# Tuning an antibody Fv against ribonuclease VapC

Target, ribonuclease VapC from an Omnitrophica bacterium: MIVLDTHVLIWLALIPGNLSKTASARISEESLAISAIAFLEIGHLLRKGRLKISATLTEFVNSLIETYEIEVIPLTPEIVEISIALLPEVNADPADRIIAASAIYLNAPLVTKDKNLRKAKIVSTVW

Starting Fv, with heavy (HC) and light (LC) chains each numbered sequentially: VH: EVQLVESGGGLVQPGGSLRLSCAASGFTYGLYGAHWVRQAPGKGLEWVASIYAIVGMTSYADSVKGRFTISADTSKNTAYLQMNSLRAEDTAVYYCARRGPRSSGVSFGRYQGFAYWGQGTLVTVSS VL: DIQMTQSPSSLSASVGDRVTITCRASQSIINLLAWYQQKPGKAPKLLIYSASNLQSGVPSRFSGSRSGTDFTLTISSLQPEDFATYYCQQRNKKPFTFGQGTKVEIK

This is the structural model for those sequences.
Amino acid sequence: MIVLDTHVLIWLALIPGNLSKTASARISEESLAISAIAFLEIGHLLRKGRLKISATLTEFVNSLIETYEIEVIPLTPEIVEISIALLPEVNADPADRIIAASAIYLNAPLVTKDKNLRKAKIVSTVW
Amino acid sequence: EVQLVESGGGLVQPGGSLRLSCAASGFTYGLYGAHWVRQAPGKGLEWVASIYAIVGMTSYADSVKGRFTISADTSKNTAYLQMNSLRAEDTAVYYCARRGPRSSGVSFGRYQGFAYWGQGTLVTVSS
Amino acid sequence: DIQMTQSPSSLSASVGDRVTITCRASQSIINLLAWYQQKPGKAPKLLIYSASNLQSGVPSRFSGSRSGTDFTLTISSLQPEDFATYYCQQRNKKPFTFGQGTKVEIK
């Protein structure tokens, strides 16, 4: 199982050429998961005009999770506790910390391009 | 009603080729992956290959990689397994399979295993 | 590859017995394990998915549980139609490996 960050999910759907060879290979080999918080991030990108799609958030997300068989990780007290404990080492926004914490909770690698997460060594990463 | 029907099995000499078909009804392969699972006489189950046609993802067991090719024709709602360079150890009943629908609920692990199977088609590789 | 080791390879039991079959994964698969029943000359039938979820139409005498990398299929009261071979399968990563099977026979 691998956990995708929000941008990796968007690239998988819209711009798969942005994925590294390593990330693409792992996505084809392993079961996929995403934090439910990634849906909030997509919603904000749509609202800000940084992501433009012809579908609703619901249509876009439901299509992706069905097509790629992506497991959805709920927001739980245990994951929130891990995300708080990542401060100050991972001083990312709350959504990025929850995504990293979700990967830690599952003991699964996080697929991310984020240099700070990859350097921090707090979570196993793939790029 | 979901149905899977395999065809194309038979007797073939070592080094020969066969093409198996899995005709689907009650759903569209465009939404679901197709899987091949084989069972040698008196032996256990072995996953062989998978295709997710919409996203162009294929995967193979190491035992068949480079010799077998999985494909799908969404216009015919049919998946195929092209088997080349056949060996005696490829002798088996070949099943096609599909996952069950994603379950409703809040827990992790909402994608079902292989809920739908065809009847199987026998491949015999013998001199 | 993730190896799935089933135990026992076979067992003999009587109608009404409680039957327990174990499957061990060689590494973490979280809860991404399915159980199948197969009768001679038939395709496998999905019983349990994601370690503990009962497939629709499967009798409630079947249950699944997980402890770390150890997974258990339990039949609370064996019925005549339950004499079959049982397989576990992981879906955490490809290849989607099966256990070697457990044959349940009439005592």

All structures here are computed, and each outcome comes from comparing predicted interfaces, not from measurement.

## 1. HC positions 32 and 33, LC position 31

Changing HC Tyr32 to Thr, HC Gly33 to Tyr and LC Asn31 to Tyr gives a predicted gain in affinity. Of the old residues, only the glycine even grazes the target, at Glu69. In a shifted pose, HC Thr32 meets target Thr67, HC Tyr33 lies against target Glu66 and Glu69, and LC Tyr31 hydrogen-bonds to target Glu71.

Filling unused space probably outweighs the contacts that HC Phe108 gives up, though no single change can take the credit. This mutant becomes the parent sequence.

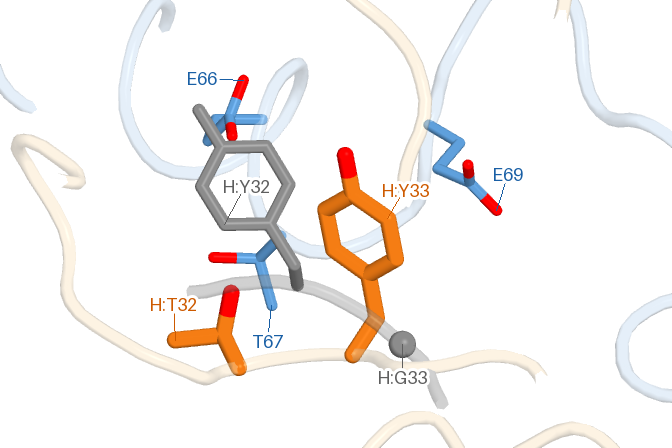
HC Gly33 to Tyr and Tyr32 to Thr, with old side chains gray, new ones orange, and target Glu66, Thr67 and Glu69 blue. These views use one predicted model apiece and draw its polar contacts as dashes; the description keeps to bonds found in a majority of the models.

## 2. HC positions 58, 104 and 111

With HC Thr58 to Ser, Ser104 to Gly and Tyr111 to Asn, predicted binding is greatly improved. HC positions 58 and 104 make little or no contact in either form. HC Asn111 loses the tyrosine's packing against target Glu71 but keeps its backbone hydrogen bond there, and adds bonds to the backbone of target Glu69 and Ile70.

A small amide suits exposed backbone, which may explain part of the gain. All three changes join the parent sequence.

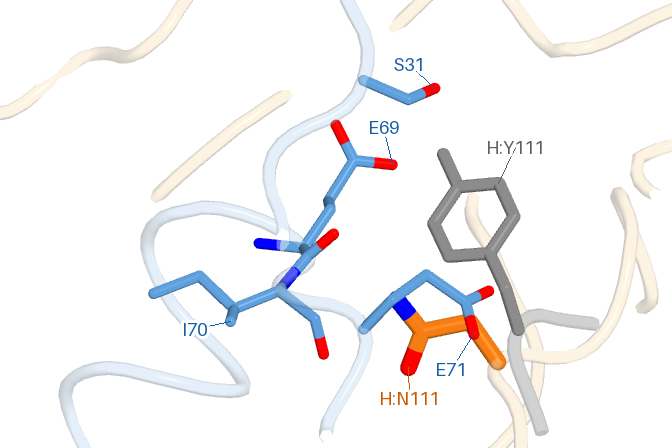
HC Tyr111 to Asn, with target Ser31, Glu69, Ile70 and Glu71.

## 3. HC position 107

For HC Ser107 to Ile, the computed verdict is an equivalent binder. Serine only brushes target Phe39 and Val72, whereas isoleucine settles against Phe39. Meanwhile LC Ile30 loses target Leu106, so one hydrophobic contact may simply replace another. The parent sequence keeps serine.

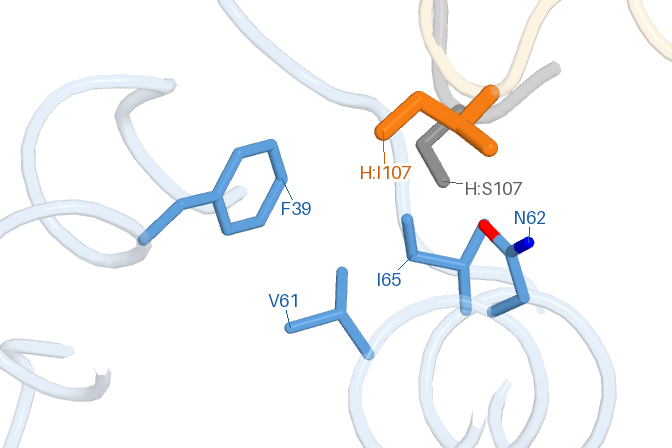
HC Ser107 to Ile, with target Phe39, Val61, Asn62 and Ile65.

## 4. HC position 33, LC positions 32 and 91

The mutant combining HC Tyr33 to Lys, LC Leu32 to Ile and LC Arg91 to Lys shows a large predicted loss in affinity. In the parent sequence, the tyrosine covers target Glu66 and Glu69, the leucine touches target Met1, and the arginine's backbone bonds to target Ser31.

Lysine might look attractive beside glutamates, but this mutant cannot be placed reliably, so contacts cannot explain the loss. It is dropped.

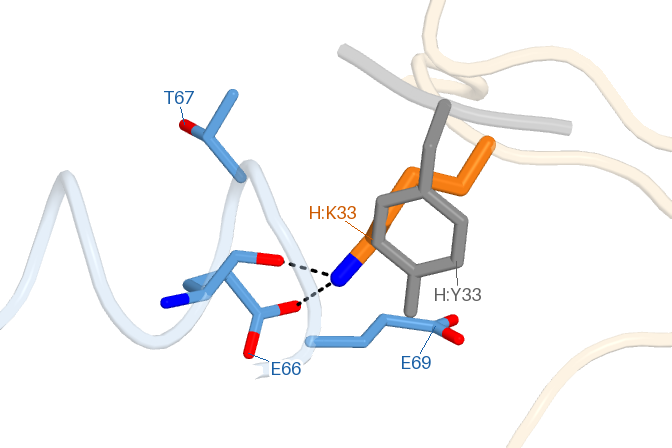
HC Tyr33 to Lys, with target Glu66, Thr67 and Glu69.

## 5. HC positions 52, 54 and 57

With HC Tyr52 to Asn, Ile54 to Glu and Met57 to Asn, modelled binding is severely impaired. HC Tyr52 rests on target Leu32, Tyr68 and Glu69, while HC Met57 spans target Leu12, Ser24, Ile27 and Ser28. In the mutant the pose moves: HC Asn52 bonds to the backbone of target Thr67, HC Glu54 presses on that threonine, and HC Asn57 hardly reaches the target.

Polar side chains probably make poor partners for this partly hydrophobic patch. None is kept.

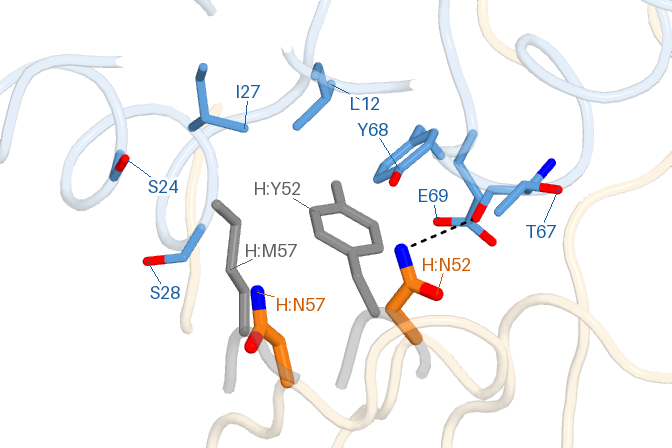
HC Tyr52 to Asn and Met57 to Asn, with target Leu12, Ser24, Ile27, Ser28, Thr67, Tyr68 and Glu69.

## 6. HC position 102

For HC Arg102 to Tyr, the prediction is an improved binder. Arginine lies against target Ile65 and Val72 and bonds to the backbone of target Ile70. Tyrosine instead covers target Asn62 and Ile65, and its own backbone bonds to target Glu66.

Nearby, HC Tyr33, Val106 and Phe108 gain contact with target Thr67, Val72 and Ile73, respectively, although HC Arg99 loses its salt bridge to target Glu69. The ring seems to help the surrounding loops settle, and it enters the parent sequence.

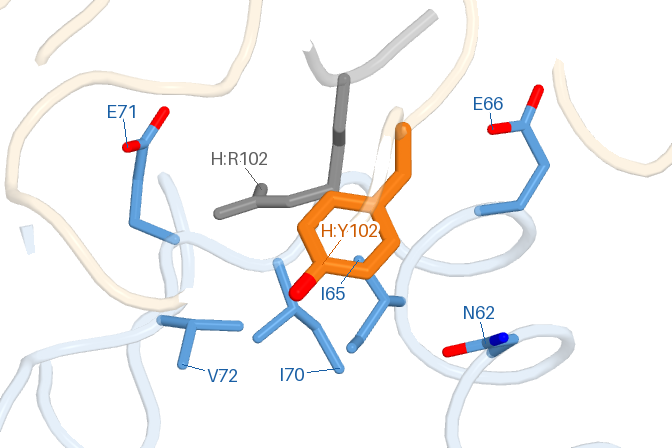
HC Arg102 to Tyr, with target Asn62, Ile65, Glu66, Ile70, Glu71 and Val72.

## 7. HC position 99

Changing HC Arg99 to Asn leaves predicted affinity about the same. Packing against target Glu69 gives way to a hydrogen bond with it. The trade appears even, suggesting that positive charge is dispensable here. The parent sequence retains arginine.

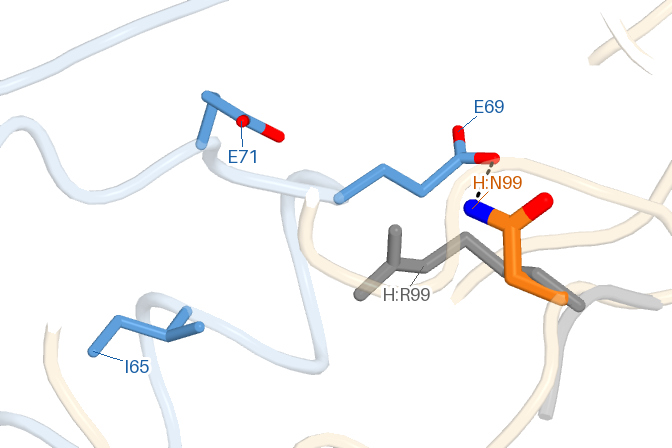
HC Arg99 to Asn, with target Ile65, Glu69 and Glu71.

## 8. HC positions 29, 33 and 106

With HC Tyr29 to Leu, Tyr33 to Asn and Val106 to Leu, binding is expected to be much weaker. HC Leu29 keeps target Glu66 but loses Asn62 and Ser63. HC Asn33 bonds to the backbone of target Glu66, yet of the ring's packing partners it retains only Glu69. HC Leu106 merely skims target Pro74, where valine fits against Ala36, Val72 and Pro74.

Packing thins at every changed site, so any of them could contribute. The mutant is set aside.

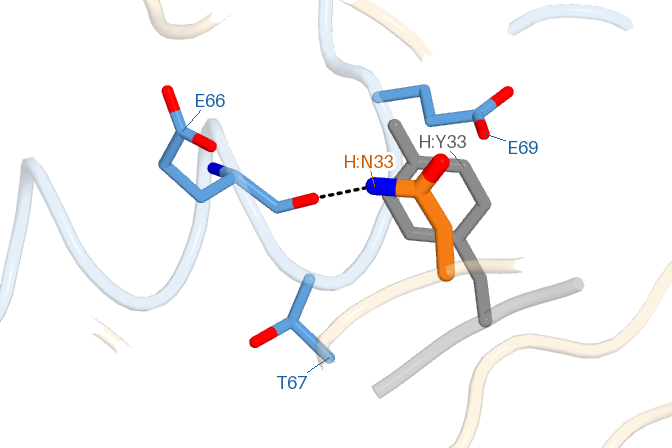
HC Tyr33 to Asn, with target Glu66, Thr67 and Glu69.

## 9. HC positions 32 and 102, LC position 30

Together, HC Thr32 to Glu, HC Tyr102 to Phe and LC Ile30 to Val bring a large loss in computed affinity. HC Glu32 lets go of target Thr67, perhaps repelled by the acidic surface. HC Phe102 keeps target Ile65 but loses Asn62 and the hydrogen bond to Glu66. The shorter LC Val30 scarcely reaches target Met1 and Leu106.

New salt bridges from HC Arg99 to target Glu66 and Glu69 do not compensate, and the parent sequence stands.

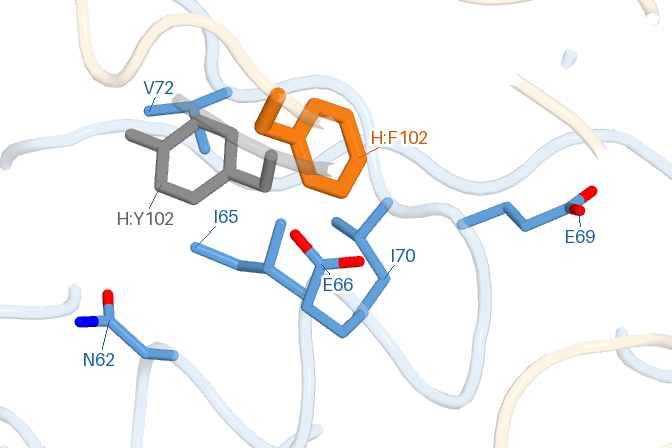
HC Tyr102 to Phe, with target Asn62, Ile65, Glu66, Glu69, Ile70 and Val72.

## 10. HC positions 52, 101 and 107

For HC Tyr52 to Leu, Pro101 to Asp and Ser107 to Thr, the modelled verdict is a much poorer binder. HC Leu52 keeps target Tyr68 but trades target Leu32 for Thr67, while HC Tyr33 loses target Glu66 and Thr67.

The other two sites make little contact before or after. Still, replacing proline with aspartate could loosen the loop and put negative charge near target Glu66. These changes are discarded.

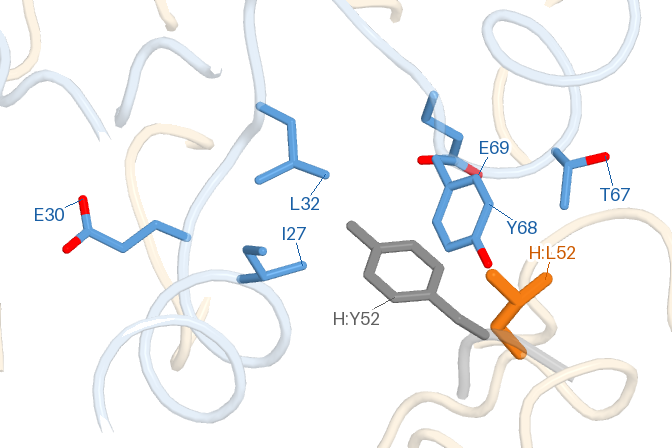
HC Tyr52 to Leu, with target Ile27, Glu30, Leu32, Thr67, Tyr68 and Glu69.

## 11. HC position 29

Changing HC Tyr29 to Trp causes a steep fall in predicted affinity. Tyrosine lies along a target helix at Asn62, Ser63 and Glu66. The larger indole may not fit there, but with no dependable pose for the mutant, that remains a guess. Tyrosine stays.

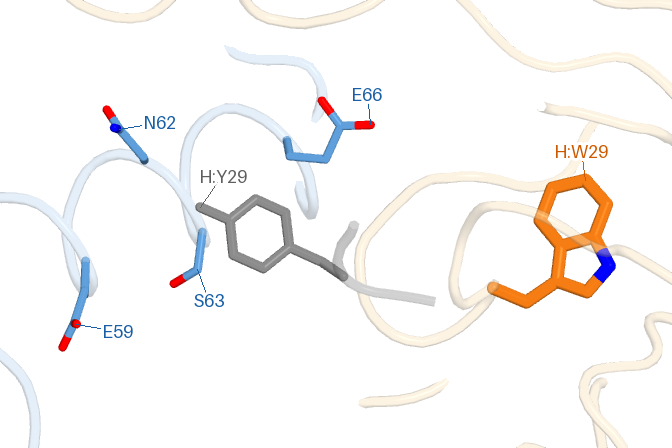
HC Tyr29 to Trp, overlaid on the parent's pose, with target Glu59, Asn62, Ser63 and Glu66.

## 12. HC position 52

With HC Tyr52 to Gly, predicted binding is impaired. Removing the ring gives up target Leu32 and Tyr68, leaving only a faint contact with Thr67. HC Thr32 and Tyr33 also switch partners, the latter leaving target Glu66 and Thr67 for Tyr68.

HC Tyr52 therefore seems both to supply packing and to position its neighbors. It remains in the parent sequence.

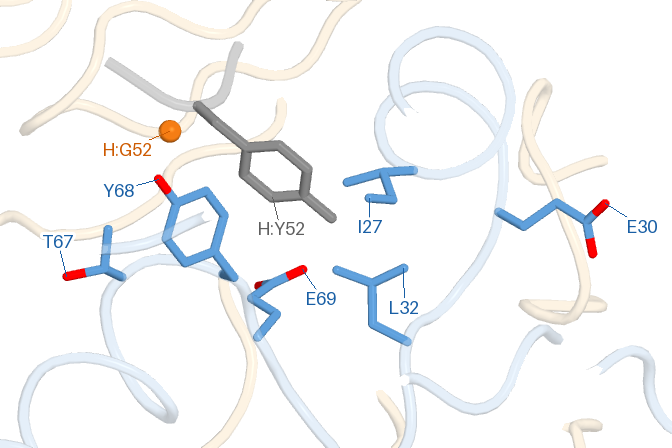
HC Tyr52 to Gly, with target Ile27, Glu30, Leu32, Thr67, Tyr68 and Glu69.

## 13. HC position 109

For HC Gly109 to Tyr, the prediction is a comparable binder. Glycine just grazes target Glu71, while tyrosine sits against target Ile65 and Val72 and pairs backbones with Val72. HC Arg110 gains a salt bridge to target Glu71.

However, HC Val106 loses target Val72, and HC Phe108 moves from target Ile73 and Pro74 to Asn62 and Ile65. The loop apparently redistributes its contacts without net benefit, and glycine is retained.

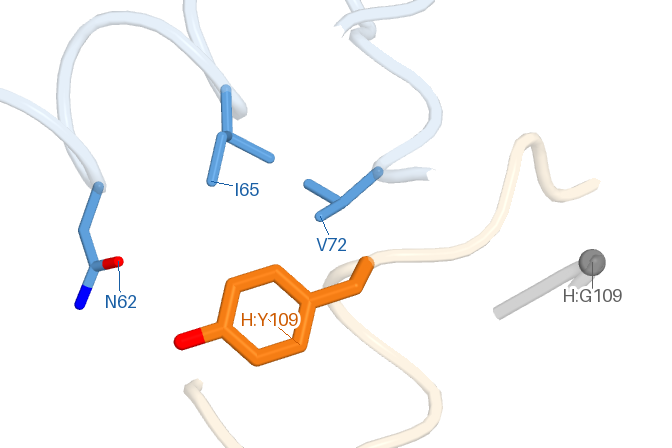
HC Gly109 to Tyr, with the parent overlaid on the new pose, beside target Asn62, Ile65 and Val72.

## 14. HC position 33

The HC Tyr33 to Phe mutant shows a predicted loss in affinity. The ring still covers target Glu66 and Glu69 but no longer engages Thr67. Only the hydroxyl is missing, so its reach or polarity probably matters on this polar surface. The change is not kept.

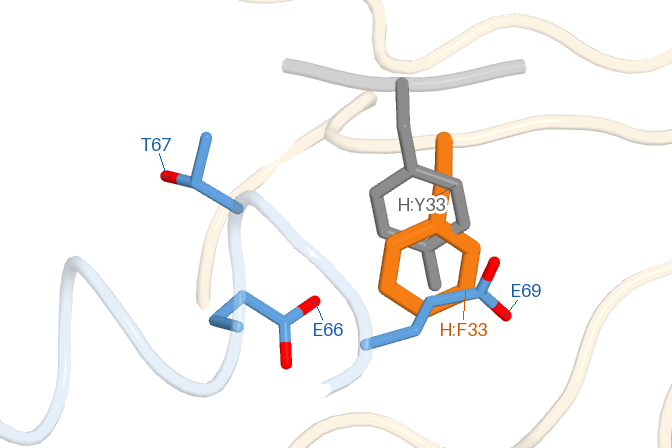
HC Tyr33 to Phe, with target Glu66, Thr67 and Glu69.

## 15. HC positions 29 and 102, LC position 94

With HC Tyr29 to Phe, HC Tyr102 to Phe and LC Lys94 to Tyr, computed binding is greatly impaired. HC Phe29 keeps the tyrosine's partners. HC Phe102 touches target Ile65 and Val72, again losing Asn62 and the bond to Glu66. LC Tyr94 holds target Glu29 but lacks lysine's bond to the backbone of target Ser28.

The missing hydrogen bonds are plausible causes, though no change is isolated. The parent sequence is unaltered.

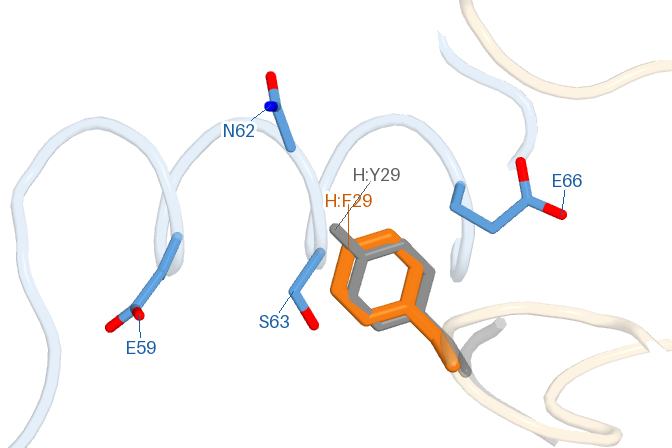
HC Tyr29 to Phe, with target Glu59, Asn62, Ser63 and Glu66.

## What this target wants from a binder

The best design carries the changes from mutants 1, 2 and 6 and is predicted to bind far better than the starting Fv: VH: EVQLVESGGGLVQPGGSLRLSCAASGFTYGLTYAHWVRQAPGKGLEWVASIYAIVGMSSYADSVKGRFTISADTSKNTAYLQMNSLRAEDTAVYYCARRGPYSGGVSFGRNQGFAYWGQGTLVTVSS VL: DIQMTQSPSSLSASVGDRVTITCRASQSIIYLLAWYQQKPGKAPKLLIYSASNLQSGVPSRFSGSRSGTDFTLTISSLQPEDFATYYCQQRNKKPFTFGQGTKVEIK

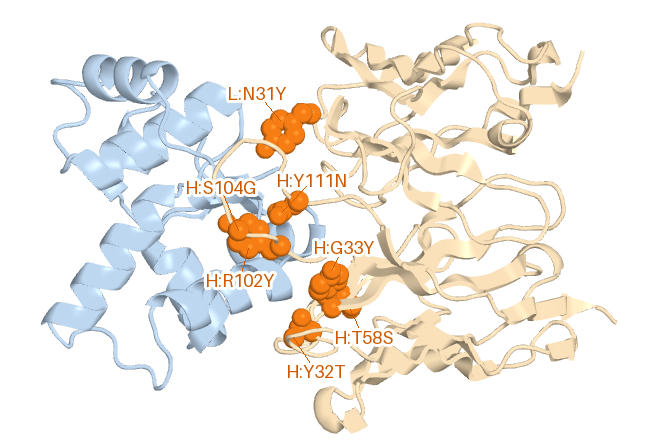
The final complex, with the target pale blue, the binder pale orange, and side chains that differ from the start as orange spheres.

The predictions favor tyrosines at HC positions 29, 33, 52 and 102, arranged around the target stretch from Asn62 to Glu69. Single changes support each: tyrosine outperforms tryptophan at 29, phenylalanine at 33, glycine at 52 and arginine at 102. Small polar residues, HC Thr32 and Asn111, also appear suitable, as does LC Tyr31, though all three arrive alongside other changes.

Around this core, the modelled interface uses hydrophobic side chains: HC Met57 on target Leu12, HC Val106 and Phe108 around target Pro74, and LC Ile30 and Leu32 on target Met1. HC Arg98 and LC Arg91 form salt bridges to target Glu66 and Glu69, respectively, while LC Asn92 and Lys94 hydrogen-bond to the target backbone.

The predictions argue against replacing this packing with small or polar residues, or treating aromatic rings as interchangeable. Although the site is acidic, extra salt bridges do not ensure a gain, so weigh each new contact against those it displaces.